A lysine on a helix of dynein light chain from Eucestoda, our target, offers a binder both a positive charge to pair with and a long hydrocarbon stem to lean against. Around it lie the rest of the helix face, a neighbouring strand and an acidic stretch near the N-terminus.

Target sequence: MNRKDSGSDSDSGMKVNVRSSDMPEAQQKEAAKVIAEALSIHTKETQVAKTIKSHFDEKYGRAWHCIVGKHFAGYVTHEQNTFMHAHIGNVSVMLFKTSS

The binder is a nanobody (VHH) that starts as: QVQLVETGGGLVQTGGSLRLSCKASGRTSSIKITGWFRQAPGKERDFVAKITRSGGSTTYADSVKGRFTISRDNASNMVYLLMNNLKPEDTAVYYCAALPVDLDNTDSPSFYDYWGQGTQVTVSS

Predicted starting complex, target first:
């Protein structure tokens, strides 16, 4: 990488656009942070999904599920207050919990 | 960690102006959104304005739109709130807050991770 802009530190611009969610606001914020971080670290979608799912399993217990891709449809049953579908650029992330 | 310190509060007459400043220190590159909130006595913290780190998106509460301007100086890690045409209803403690993710619809205080201690603004009639 040869050069950055000459101004002060600019955002990398990873905006999380929540398309649909029943999560409480604090959990939406946490999910958005984990999603943005996973996408900044990994280029493979399966690794992004694994990172996000693993975070939520560890913190909240199993079983969380995460789907990452550019074009997909999903139809899932999930526990109340655990669903989020977000876009980050042209990438979609769907995250939710089911009973273990 | 991020630390935020507000300055610029004070006593001003109706119709007057003040400029509040929010200085960020610590891991300031992690901040994606900076917001201003205010709390009048006996009230909850209310959204005033927010700005993205790039400065490309600003949002204002309806009650301050056209009177208040939020701006950012990235070189100094400063965010400003210029308050014009102040009214007694603007009397409150004003808080600067920071959110380390660029997320839509973040007008609720519950989204923000870091808070300053606040600066008092008193508008007299």
């Amino acid at each position: 990488m040869n050069r950055k802009d000459s101004g002060s530190d600019s955002d990398s611009g990873m905006k999380v656009n929540v398309r649909s969610s029943d999560m409480p606001e604090a959990q939406q914020k946490e999910a958005a942070k984990v999603i943005a971080e996973a996408l900044s670290i990994h280029t493979k979608e399966t690794q992004v999904a694994k990172t996000i799912k693993s975070h939520f399993d560890e913190k909240y217990g199993r079983a969380w599920h995460c789907i990452v891709g550019k074009h997909f449809a999903g139809y899932v049953t999930h526990e109340q207050n655990t669903f989020m579908h977000a876009h980050i650029g042209n990438v979609s992330v769907m995250l939710f919990k089911t009973s273990s | 960690q991020v630390q935020l310190v507000e300055t610029g509060g004070g006593l001003v007459q109706t119709g007057g102006s003040l400029r509040l400043s929010c200085k960020a220190s610590g891991r300031t590159s992690s901040i994606k959104i900076t917001g201003w909130f205010r709390q009048a006595p006996g009230k909850e913290r209310d959204f005033v304005a927010k700005i993205t780190r790039s400065g490309g998106s600003t949002t204002y509460a309806d009650s301050v739109k056209g009177r208040f301007t939020i701006s950012r100086d990235n070189a100094s890690n400063m965010v400003y709130l210029l308050m014009n045409n102040l009214k007694p209803e603007d009397t409150a403690v004003y808080y600067c807050a920071a959110l380390p993710v660029d997320l839509d619809n973040t007008d609720s205080p519950s989204f923000y991770d870091y808070w300053g201690q606040g600066t008092q603004v008193t508008v007299s009639s």

All structures and outcomes here are computed rather than measured, so real binding may differ. Residues are numbered sequentially along each chain, not by an antibody scheme.

That lysine is target K29. The nanobody's CDR3 covers the helix from target E25 to K33 and runs alongside target K15, V16 and N17, while CDR2 reaches target D9 and D11. Each mutant makes an edit to the current lead, the best binder so far, which at first is the starting design.

We begin with D113V in CDR3. The aspartate rests against target K29 and forms salt bridges with both K29 and K33. Predicted binding is far weaker, and the edit is dropped. The mutant cannot be placed on the target with confidence, so its contacts are unknown, but losing the negative charge beside these lysines is a likely cause.

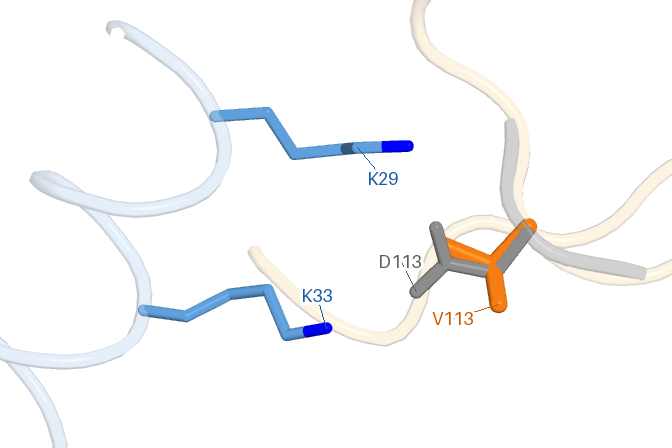
D113V, laid onto the earlier design's pose beside target K29 and K33, with the old side chain gray, the new one orange and target residues blue. Here and below, any dashes link polar atoms that lie close in one sampled model; the text goes by what most predictions agree on, which may be fewer bonds.

D113Q replaces the same lysine-pairing aspartate with a longer, neutral amide. This also makes predicted binding much weaker, and D113 stays. Again no reliable pose emerges. Since a polar replacement fails as a hydrophobic one does, the position probably needs the charge, and perhaps aspartate's short reach too.

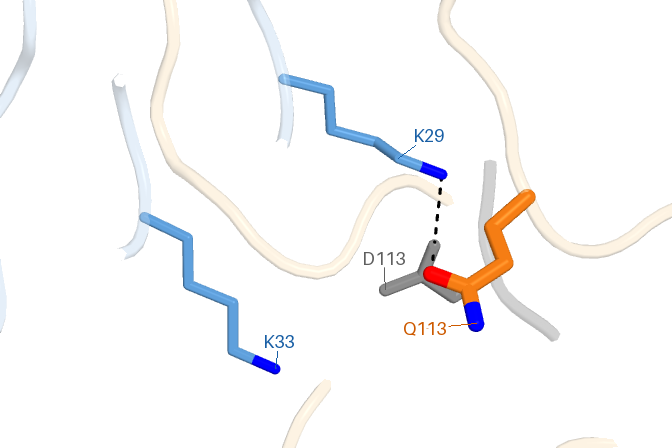
D113Q with target K29 and K33.

In CDR1, I31T changes an isoleucine that has no consistent contact with the target. Predicted binding is about the same, so the current lead stands. Threonine finds no steady partner either, which suggests that the position lies outside the working interface.

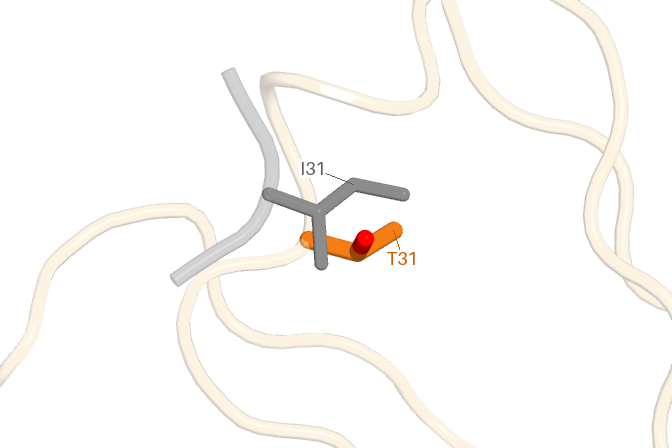
I31T, with no target residue near enough to draw.

S54Y puts an aromatic ring in CDR2, where the serine makes a backbone hydrogen bond to target D11. There is little change in predicted binding, and the edit is not kept. The tyrosine only grazes target D9 and D11. Binder R53 loses its salt bridge to target D9 while binder D102 gains one to target K15, so gains and losses may cancel.

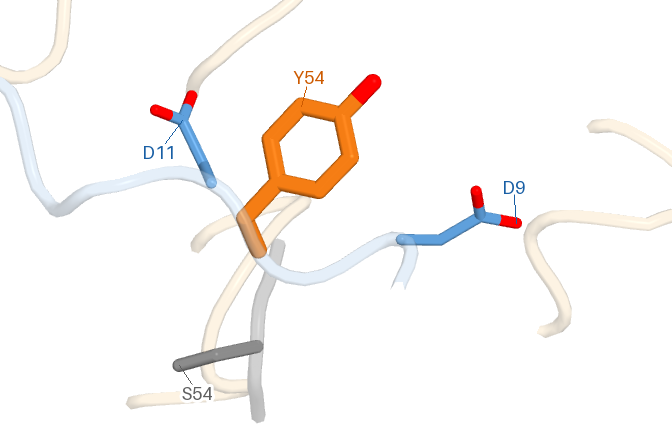
S54Y with target D9 and D11.

Back in CDR1, S29H replaces a serine that just brushes target D9. The mutant is level with the current lead in predicted binding and is set aside. Histidine makes no lasting contact, and the serine's light touch was probably worth little.

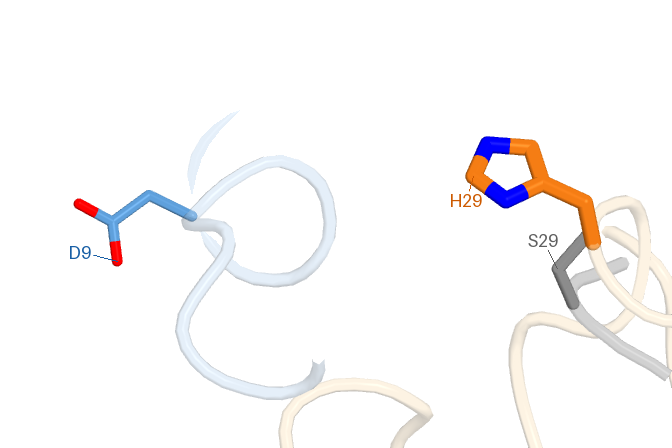
S29H with target D9.

D104G removes a CDR3 side chain that forms a salt bridge with target K15 and a hydrogen bond to target N17. Predicted binding is weaker, so the edit is rejected. Glycine makes a main-chain hydrogen bond with the backbone of target V16, and the bridge from binder R53 to target D9 disappears. Backbone pairing apparently cannot make up for the missing side chain, and glycine may also loosen the loop.

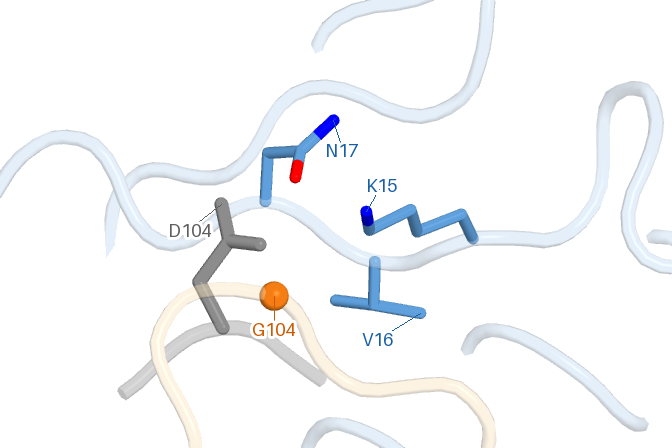
D104G with target K15, V16 and N17.

S29I tries a branched hydrophobic residue in place of the serine that skims target D9. Predicted binding hardly moves, and serine remains. Isoleucine has no steady contact with the target. Binder R53 again loses its bridge to target D9, this time without evident cost, so that bridge seems dispensable.

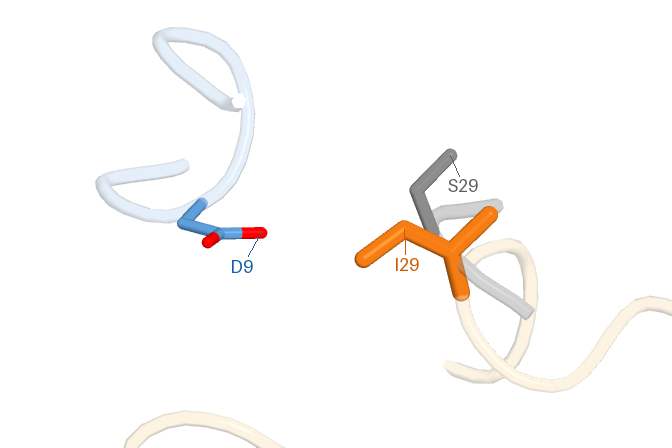
S29I with target D9.

V101L lengthens a CDR3 side chain that sits against target A32 and K33. Predicted binding is stronger, and this mutant becomes the current lead. Leucine touches the same residues. Meanwhile binder P100 loses contact with target K33, and binder D113 gives up its packing on target K29 and its bridge to K33, keeping the bridge to K29. These contacts do not explain the gain, though leucine may fill the space over the small alanine more snugly.

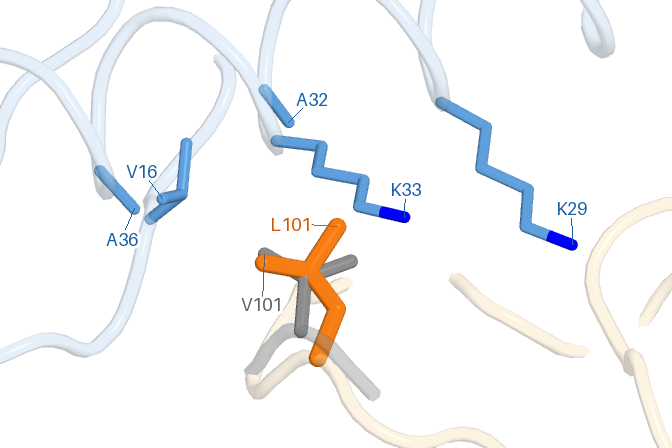
V101L with target V16, K29, A32, K33 and A36.

With L101 in place, D104N swaps a carboxylate for an amide of similar size. In this lead the aspartate pairs backbone to backbone with target V16, lies against and hydrogen-bonds to target N17, and bonds to the backbone of target V18. The result is stronger predicted binding, and N104 is carried forward. Asparagine retains the V16 and V18 bonds and the packing on N17. No new contact accounts for the improvement, but an amide can donate as well as accept hydrogen bonds and is cheaper to bury than a charge, which may suit a strand edge.

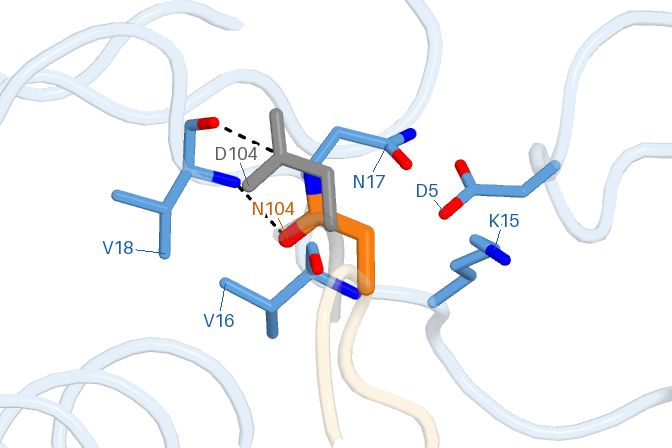
D104N with target K15, V16, N17 and V18.

R53W exchanges the CDR2 arginine, now only glancing off target D11, for a bulky aromatic residue. Predicted binding is essentially unchanged, and the current lead keeps its arginine. The pose shifts and the tryptophan settles on no partner, suggesting that little depends on this side chain.

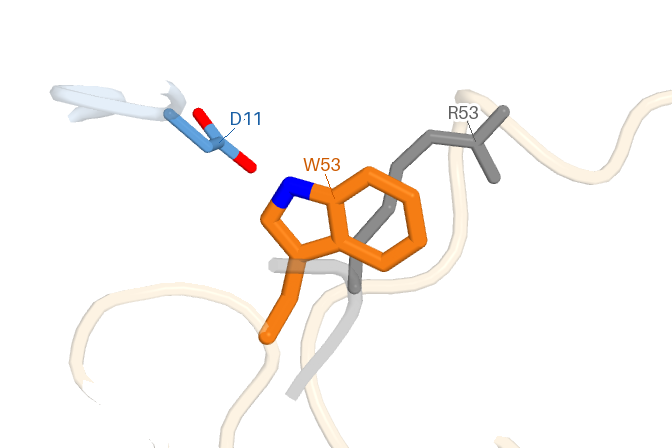
R53W with target D11.

N104L puts a similarly sized hydrocarbon in place of the asparagine that lies along target V16, N17 and V18. Predicted binding becomes far weaker, so asparagine stays. In a shifted pose, leucine rests on target K15 and N17 and keeps the backbone pairing with V16, but the bond to the V18 backbone is gone. Taken together, glycine, leucine, aspartate and asparagine suggest that this position needs a hydrogen-bonding side chain, preferably a neutral one.

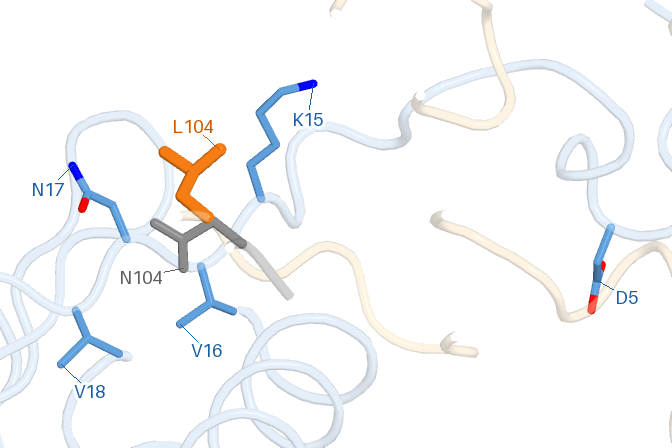
N104L with target K15, V16, N17 and V18.

Further along CDR3, S110V replaces a serine that hydrogen-bonds to target E25. The mutant shows stronger predicted binding, and V110 joins L101 and N104 in the current lead. Valine nestles against target E25 and A26. An exposed hydrogen bond competes with water, so covering the alanine and the glutamate's stem may well be worth more.

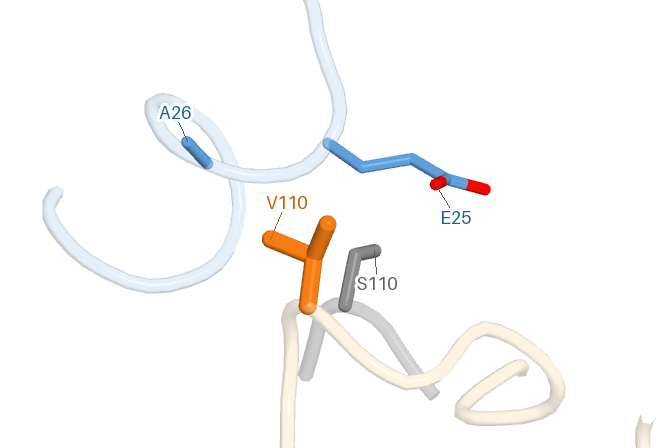
S110V with target E25 and A26.

Y112V shrinks a CDR3 tyrosine that has only slight contact with target K29. Predicted binding is much weaker, and the edit is discarded. Valine makes a backbone hydrogen bond to target K29, while binder F111 loses its own. Binder N104 also stops packing on target V18, although binder P100 regains target K33. Such scattered changes suggest that the tyrosine supports the shape of the loop.

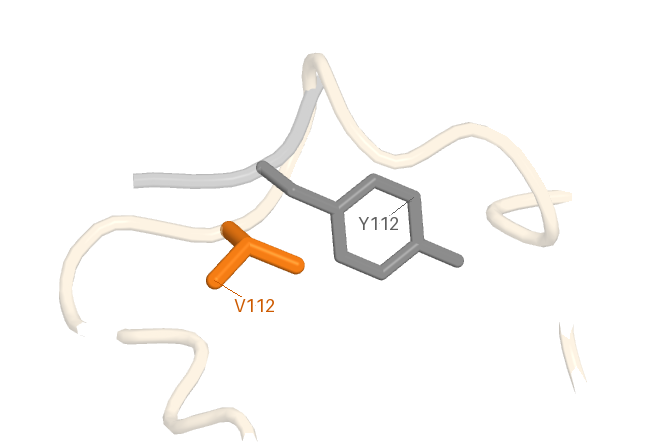
Y112V, with no target residue close enough to be shown.

R53S shortens the CDR2 arginine, which in the current lead forms a salt bridge with target D11. Predicted binding holds about steady, and the edit is not adopted. Serine makes no stable contact. With both large and small replacements tolerated, the bridge appears to add little, perhaps because it is exposed to water.

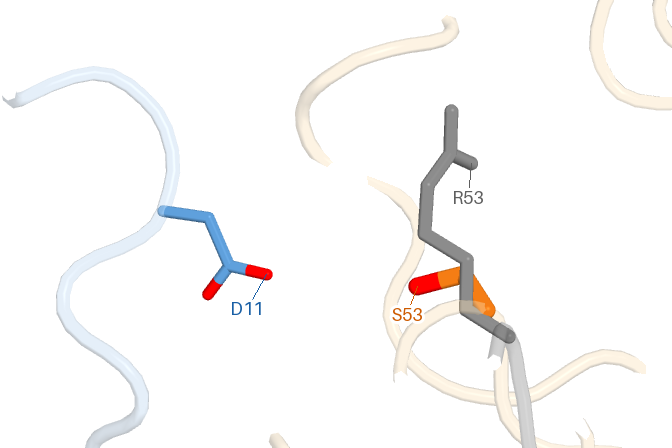
R53S with target D11.

L99N introduces a polar side chain near the start of CDR3, where leucine lightly touches target K29. Far weaker predicted binding follows, and leucine is retained. Asparagine touches K29 just as lightly, but binder F111 loses its backbone hydrogen bond to that lysine. The leucine may act indirectly, as hydrophobic support for the loop.

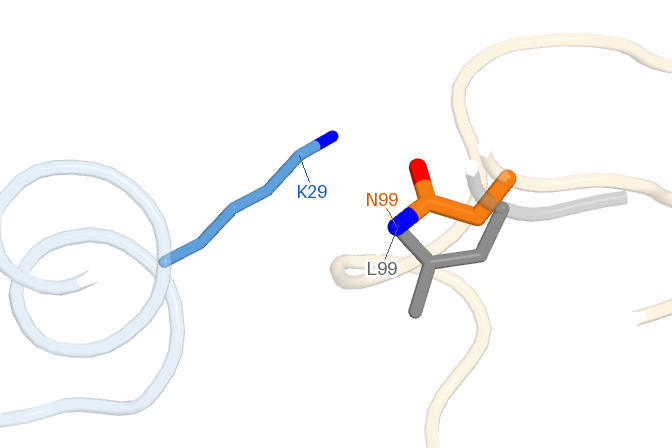
L99N with target K29.

Y112H substitutes a smaller, more polar ring for the tyrosine at the fringe of target K29. Predicted binding is far weaker than for the current lead, which stands. Histidine grazes K29 in the same way, so the contacts offer no explanation. As valine also fails here, the tyrosine's larger ring may be needed within the nanobody itself.

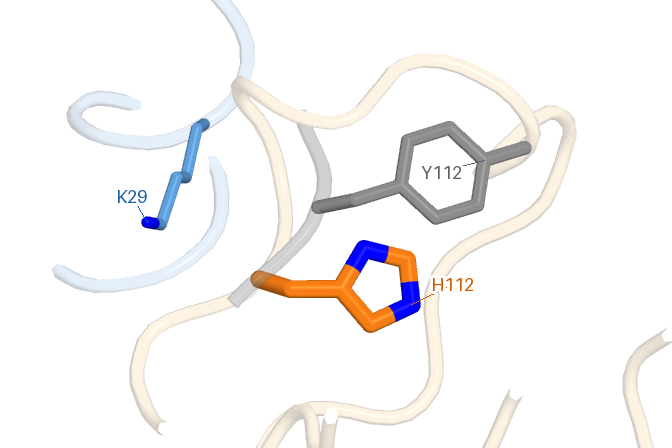
Y112H with target K29.

V110E places a carboxylate where valine lies against target E25 and A26. This makes predicted binding weaker, and valine stays. The packing is lost and the new glutamate sits close to target E25, so repulsion between like charges probably adds to the cost.

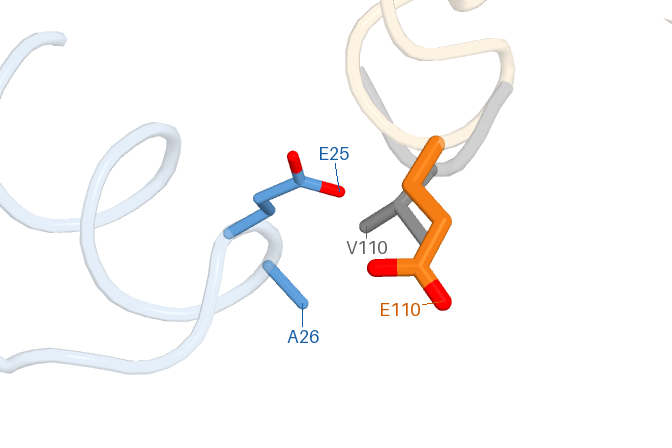
V110E with target E25 and A26.

The best design overall is V101L/D104N/S110V, with a confidently modelled interface and far stronger predicted binding than the starting nanobody.

Final sequence: QVQLVETGGGLVQTGGSLRLSCKASGRTSSIKITGWFRQAPGKERDFVAKITRSGGSTTYADSVKGRFTISRDNASNMVYLLMNNLKPEDTAVYYCAALPLDLNNTDSPVFYDYWGQGTQVTVSS

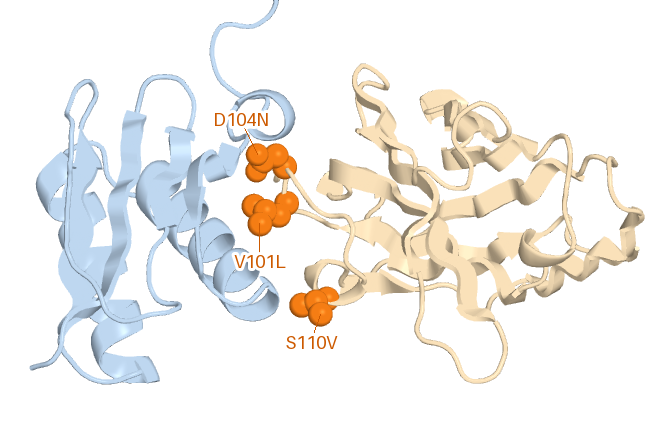
The whole final complex, with the target pale blue, the binder pale orange and the side chains of V101L/D104N/S110V as orange spheres.

For this target, the predictions favor a CDR3 that grips the helix and the adjacent strand together. On the helix they favor hydrophobic side chains: leucine at binder position 101 over target A32 and K33, and valine at 110 over target E25 and A26. They also favor aspartate at binder position 113 to pair with target K29. Along the strand the preference is for a neutral, hydrogen-bonding asparagine at binder position 104, which in the final model engages target V16, N17 and V18. Binder D102, L103, S108 and F111 complete this surface, although no mutant tests them.

The predictions also favor keeping binder L99 and Y112 despite their slight contact with the target, and are largely indifferent to the edits tried at binder positions 29, 31, 53 and 54. The changes they argue against are removing the charge that faces target K29, placing an acid at binder position 110 beside target E25, stripping the polar side chain from binder position 104, and replacing the residues that appear to hold CDR3 in shape.